The starting design is a 71-residue helical minibinder against limonene hydroxylase from Pseudomonadota. Its structures and binding effects are computed, and none has been measured.

Target sequence: MVGGSNVAFYKQLKAAGINLKKQTLMTISVTEDEIVGIGGENIAGAYACMKYFQSLDNPNNKAFVAAFKKMFGEKSVIGDVTQAAYLGPWLWKLTVEKAGSFDIDKIAVASGGVVFDKAPEGYVRIHNTNHHLWSRTRIGLAQEDGQFKVVYETPDLIEPNPFPVGYQ

Starting design: QLVLSDNSEVYLRSYEFGLRFIGGAEEFYASLSEEQFEKFLPLFFTEEEPALKENLRRGWRAFKEKWRRNQ

Backbone model:
Amino acid sequence: MVGGSNVAFYKQLKAAGINLKKQTLMTISVTEDEIVGIGGENIAGAYACMKYFQSLDNPNNKAFVAAFKKMFGEKSVIGDVTQAAYLGPWLWKLTVEKAGSFDIDKIAVASGGVVFDKAPEGYVRIHNTNHHLWSRTRIGLAQEDGQFKVVYETPDLIEPNPFPVGYQ
Amino acid sequence: QLVLSDNSEVYLRSYEFGLRFIGGAEEFYASLSEEQFEKFLPLFFTEEEPALKENLRRGWRAFKEKWRRNQ
């Protein structure tokens, strides 16, 4: 983890009741995709901080995972980057519909505040000025089967910050 | 209501702007074949949204061509 994401990660661990001074914490920056190659038994017990884990227990995610596996194979896994790729066309479509135009300048103006509440990760909203997403952050505990158990989710959406903490 | 443009730069710019919302998805979309991309489209569109679907398709193709040239 790098820069501002390290600060957010430690804050989220504290909010989840994990005391780093009392525990050996092993953290990873890999998704379910990389764990297929590593082997779940070789990484189990590590923590990851992501916006999305395949194991999220909600109807939209279950439908997305099922549809994805139908398209790309039953053995496929879906990591944070893949779910983000799914959000792109949805957010684009919702923004174009709001703008009533394919023109990039109109789309950019319309994008602020656009919501996608059926996302597999849950409710997300486009930031008014920096065009990144308000979203929840989660901590997952790696399991021997190569999936994560979600052990913490932020209670509110987190403001996207393209300039991490430590910048003026 | 939405009208398609014959300007391919419009589609590329709108597609690249959509990728900006999420960050980091460029490699995923660059890796899709035409067949895989077409299988992916029903996740986003019904049969009653042809202009939106065609605009996204054109944007993706323009993006893939740009990506290929930058390799």

The binder's four helices gather around the target helix carrying Ala85, Pro89, Trp92 and Lys93. Helix 1 also reaches target Ile104 and His131, while the N-terminal loop lies against target Phe102. Each binder mutant is compared with the reference, the best design so far.

Gly18Met changes a helix 1 glycine that only grazes target Gly88 and Trp92. The mutant is predicted to bind far better and becomes the reference. Met18 packs against both residues and Pro89, and binder Phe21 gains contact with target Trp92. The flexible, nonpolar side chain probably fills space left open where two glycines faced each other.

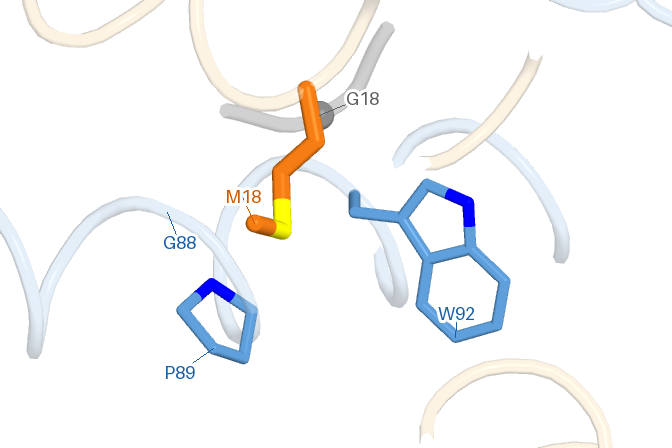
Gly18Met, with the old residue in gray, the new side chain in orange and target Gly88, Pro89 and Trp92 in blue. In every panel, a dashed line is a polar contact in that particular model; the text counts only contacts that most of the models share.

Tyr29Arg replaces a helix 2 ring that rests on target Ala85 and Pro89 and hydrogen-bonds to the Ala85 backbone. This mutant scores far below the reference. No reliable pose emerges, so its contacts are unknown, but a charged side chain plausibly suits this nonpolar patch poorly.

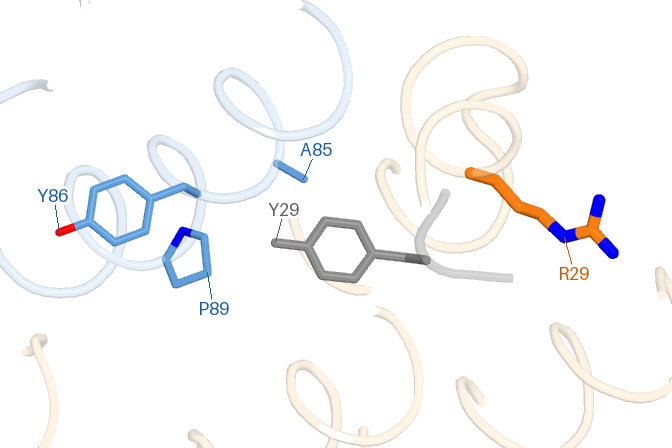
Tyr29Arg, laid onto the reference pose, beside target Ala85, Tyr86 and Pro89.

Arg20Gly removes the side chain of a helix 1 residue whose backbone hydrogen-bonds to target His132. Predicted binding is about the same, and the reference stands. Gly20 merely brushes target His131 and His132, suggesting that the arginine adds little.

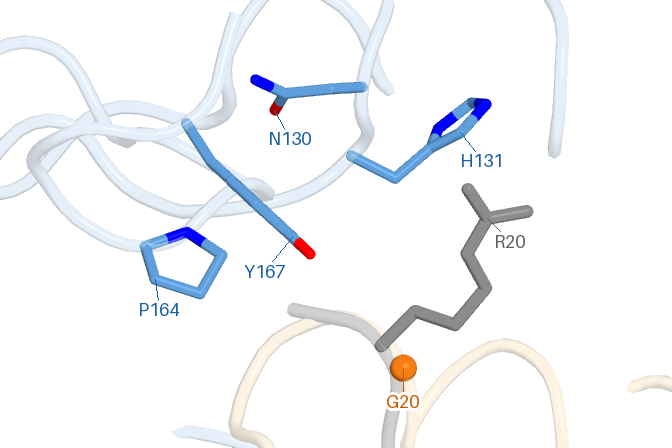
Arg20Gly near target Asn130, His131, Pro164 and Tyr167.

In helix 4, Asn55Val alters a residue lying against target Trp92 and Phe102. The mutant is predicted to bind worse and is dropped. Valine keeps both contacts, while target Phe102 loses binder Ala51 and gains Val10. Branching close to the backbone may fit awkwardly beside these rings.

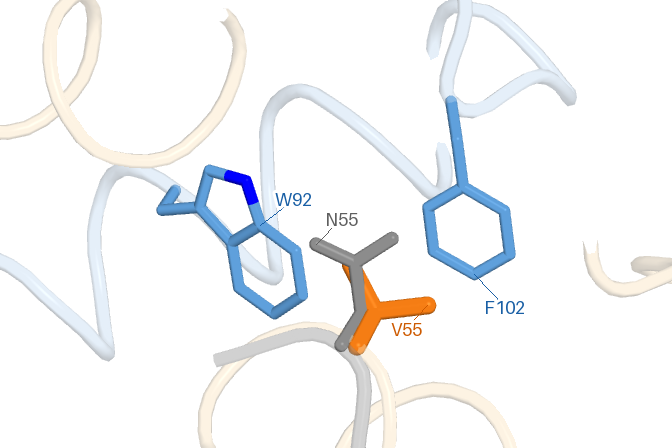
Asn55Val with target Trp92 and Phe102.

Tyr15Phe takes the hydroxyl off a helix 1 residue with no persistent target contact. It scores above the reference and is carried forward with Met18. Phe15 makes no persistent contact either, so the interface does not explain the gain.

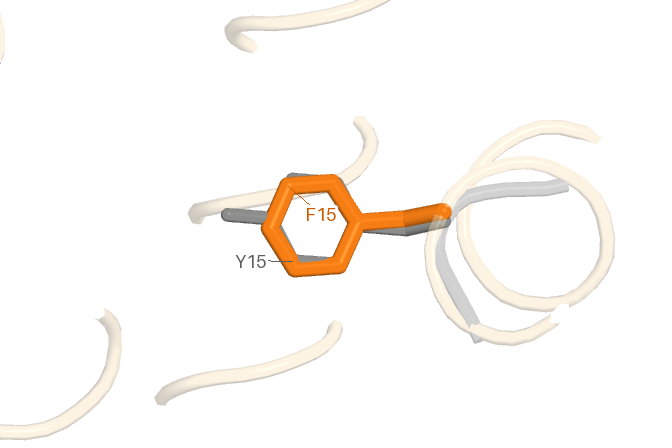
Tyr15Phe, with no target residue near enough to draw.

Phe21Ile and Asn55Gly come together. Phe21, in helix 1, touches target Leu91, Trp92, Ser111, Ile126 and His131, and Asn55 touches target Trp92 and Phe102. Predicted to bind better, the double mutant becomes the reference. Ile21 sits among target Leu91, Ile126 and Leu133, and Gly55 makes little contact. Binder Leu4, Val10 and Tyr11 now reach target Phe102, although Phe28, Phe40 and Leu43 lose interactions. Isoleucine may suit the aliphatic patch, and glycine may make room around Phe102, but neither can be credited alone.

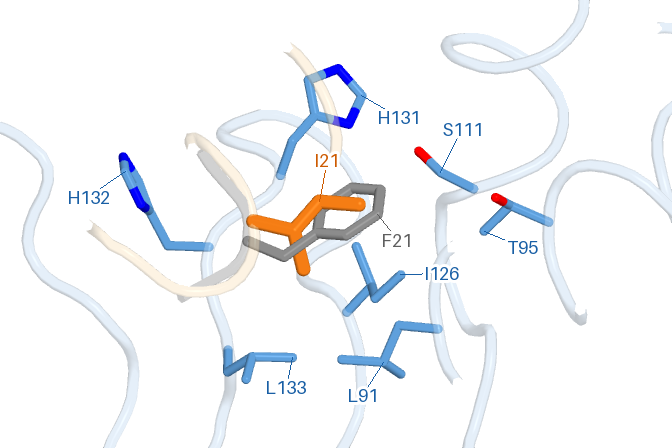
Phe21Ile among target Leu91, Ser111, Ile126, His131 and Leu133.

Ser14Asp changes a helix 1 serine hydrogen-bonded to target Trp92, and the accompanying Glu49Trp changes a loop glutamate that forms a salt bridge with target Lys93 near the like-charged Glu97. The pair scores below the reference. Asp14 and Trp49 still touch Trp92 and Lys93, respectively, but both polar interactions disappear, as does the bond from binder Phe44's backbone to Lys93. These losses probably matter, though their shares cannot be separated.

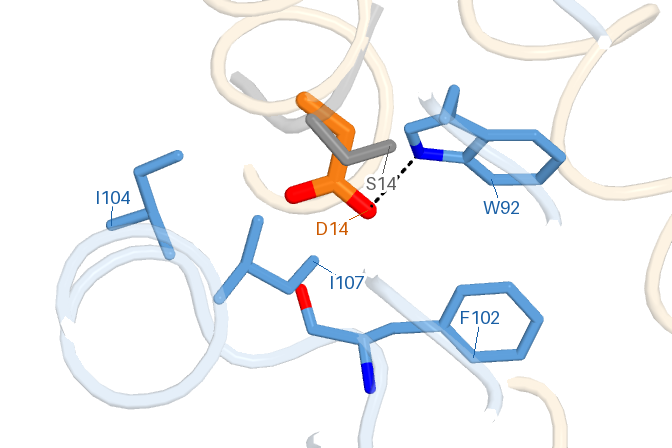
Ser14Asp with target Trp92, Phe102, Ile104 and Ile107.

Val10Leu and Phe40Leu alter a helix 1 valine against target Phe102 and a helix 3 ring that skims target Met71, Ala85, Tyr86 and Pro89. The mutant scores level with the reference, and neither mutation is kept. Leu10 scarcely reaches Phe102, while Leu40 meets target Phe72 and binder Gln36 loses it. Binder Lys39 gains a hydrogen bond to the target Met71 backbone, so gains and losses may cancel.

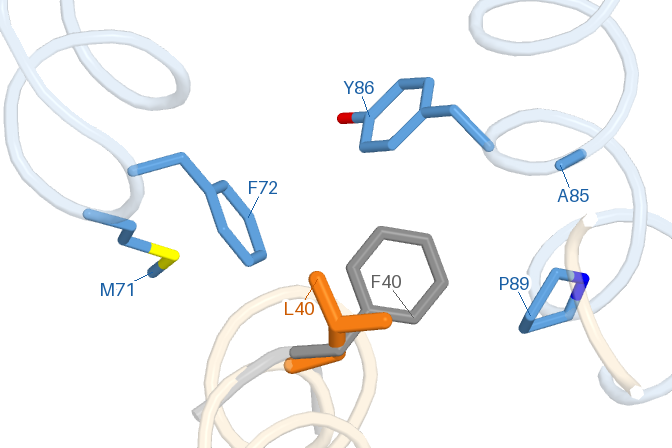
Phe40Leu with target Met71, Phe72, Ala85, Tyr86 and Pro89.

Arg20His replaces an arginine that now hydrogen-bonds to the target Asn130 backbone and, through its own backbone, to His132. Predicted binding hardly changes, so arginine stays. Histidine preserves both bonds and adds packing against target His131 and His132, apparently without net benefit.

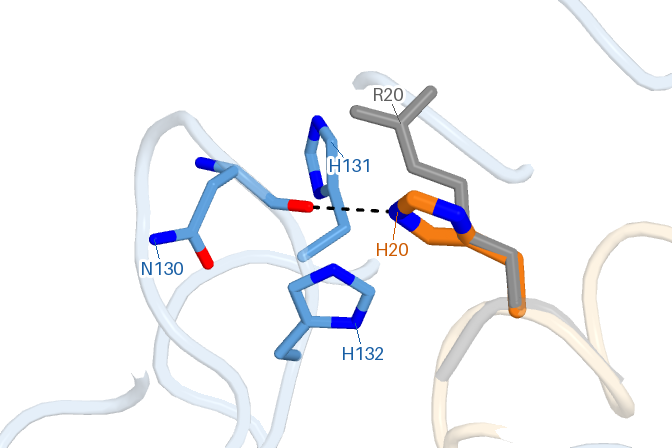
Arg20His beside target Asn130, His131 and His132.

Leu43Ile reshapes a helix 3 side chain touching target Met71 and Tyr86. The result is comparable to the reference, which is retained. Ile43 keeps only Met71, suggesting that this position's contact with Tyr86 is dispensable.

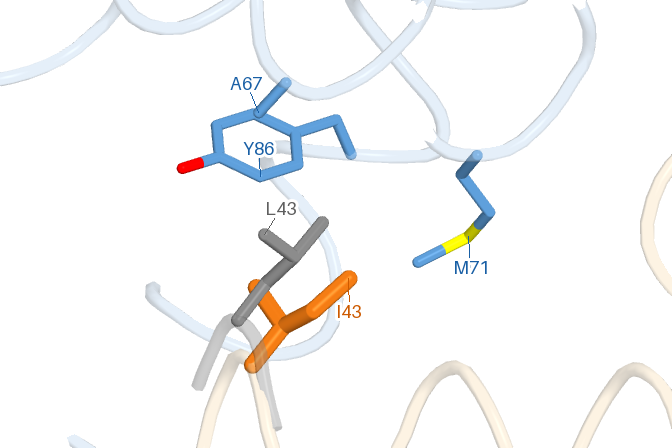
Leu43Ile with target Ala67, Met71 and Tyr86.

In the N-terminal loop, Val3Ile enlarges a residue in glancing contact with target Phe102. It scores about the same and is not adopted. Ile3 is just as peripheral, which likely leaves the added carbon little to pack against.

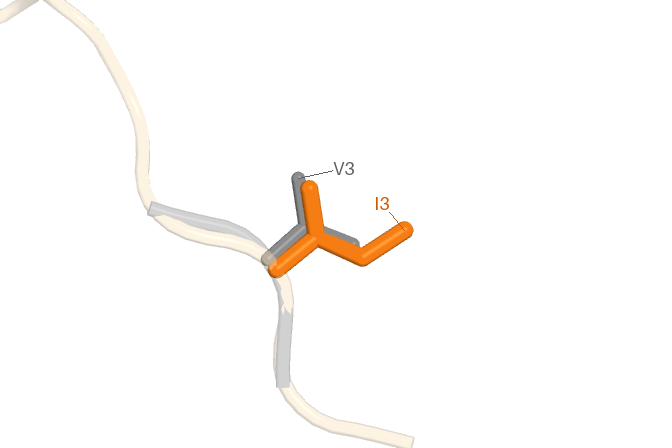
Val3Ile, with no target residue within drawing range.

Phe17Glu and Ile22Trp both fall in helix 1, where Phe17 covers target Ile104, Ile107, Ala108, Ser111 and His131, and Ile22 meets target Ala84, Leu87 and Gly88. This mutant is predicted to bind worse. Glu17 retains only Ile104. Trp22 lies instead against target Leu91, Trp92, Thr95, Ile126 and Leu133 and hydrogen-bonds to the His131 backbone, while binder Ile21 loses Ile126 and Arg20 loses its hydrogen bonds. Charge on a nonpolar patch, crowding by tryptophan, or both could be responsible.

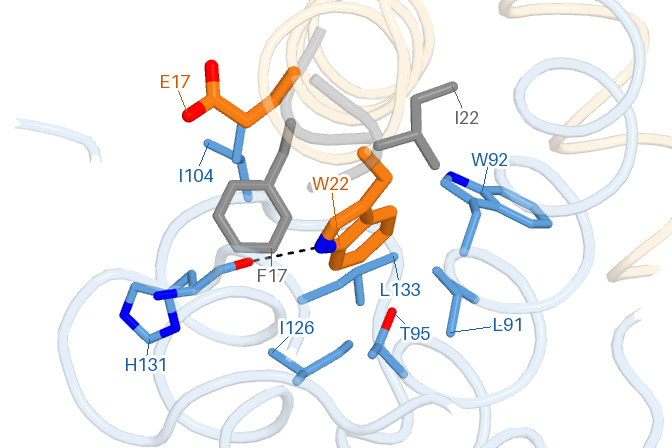
Ile22Trp and Phe17Glu with target Leu91, Trp92, Ile104, Ile126 and His131.

Tyr29Phe removes the hydroxyl from the ring that sits on target Ala85 and Pro89 and bonds to the Ala85 backbone. The mutant roughly matches the reference, and tyrosine stays. Phe29 loses the hydrogen bond but preserves the packing. Set beside Tyr29Arg, this suggests that the ring matters more than the hydroxyl.

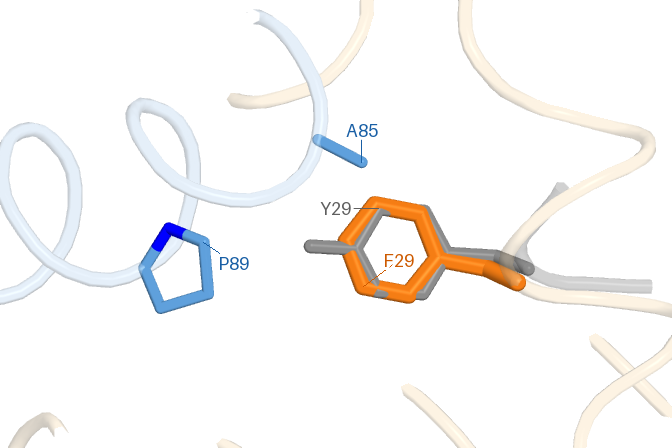
Tyr29Phe against target Ala85 and Pro89.

Phe44Tyr adds a hydroxyl to a helix 3 residue that contacts target Tyr86, Pro89 and Trp90 and bonds through its backbone to Lys93. Predicted binding is essentially unchanged, and phenylalanine is retained. Tyr44 keeps these interactions and adds a hydrogen bond to the Tyr86 backbone, which may only repay the cost of taking the hydroxyl out of water.

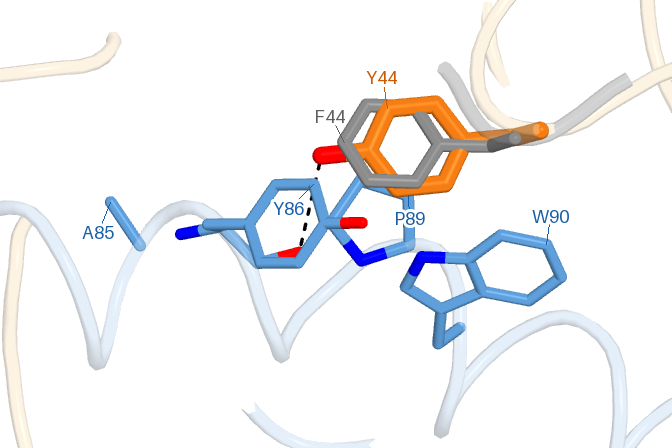
Phe44Tyr with target Ala85, Tyr86, Pro89 and Trp90.

Arg13Val shortens a helix 1 side chain resting on target Ile104. It scores on a par with the reference and is set aside. Valine maintains the contact, implying that the positive charge is not needed.

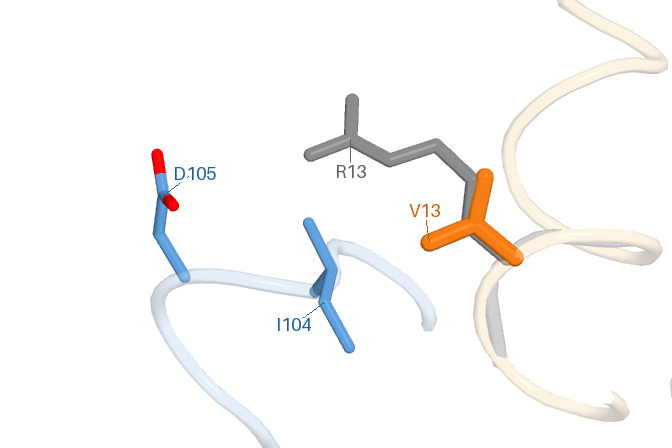
Arg13Val beside target Ile104 and Asp105.

Arg20Lys and Leu56Val change the arginine bonded to target Asn130 and His132 and a helix 4 leucine against target Pro89 and Trp92. The mutant is predicted to bind about as well as the reference, which stays. Lys20 keeps only the backbone bond to His132, and Val56 touches only Trp92, so the lost contacts appear minor.

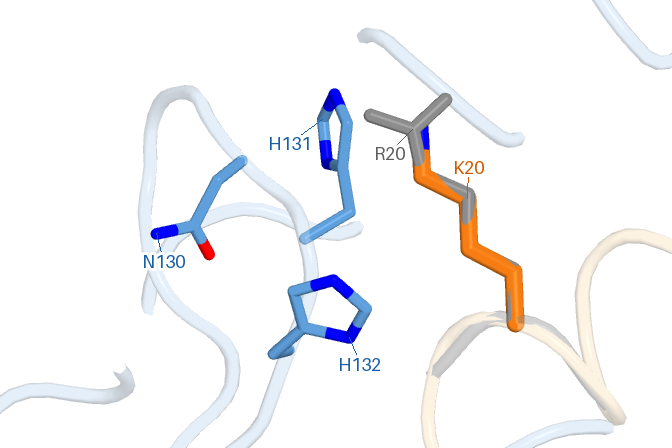
Arg20Lys with target Asn130, His131 and His132.

The best design of the series carries Tyr15Phe, Gly18Met, Phe21Ile and Asn55Gly. Its interface is modelled with confidence, and it is predicted to bind far better than the start.

Final design: QLVLSDNSEVYLRSFEFMLRIIGGAEEFYASLSEEQFEKFLPLFFTEEEPALKEGLRRGWRAFKEKWRRNQ

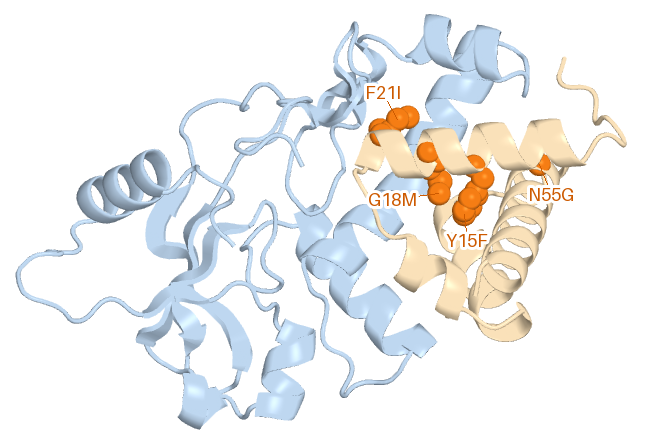
The final complex, with the target in pale blue, the binder in pale orange and side chains that differ from the start as orange spheres.

The predictions favor nonpolar coverage of the target helix from Ala85 to Trp92, most clearly by methionine at binder position 18 and an aromatic ring at 29, with either phenylalanine or tyrosine at 44. They also favor Ile21 and Gly55 as a pair, and Phe15 away from the interface. Double mutants support, less directly, keeping Phe17 with Ile22, and Ser14 with Glu49 as polar partners for target Trp92 and Lys93.

Binder positions 3, 10, 13, 20, 40, 43 and 56 tolerate the substitutions tried, and an added hydrogen bond or contact does not by itself improve predicted binding. The predictions disfavor glycine at 18, arginine at 29 and valine at 55, along with the combinations of Asp14 with Trp49 and Glu17 with Trp22.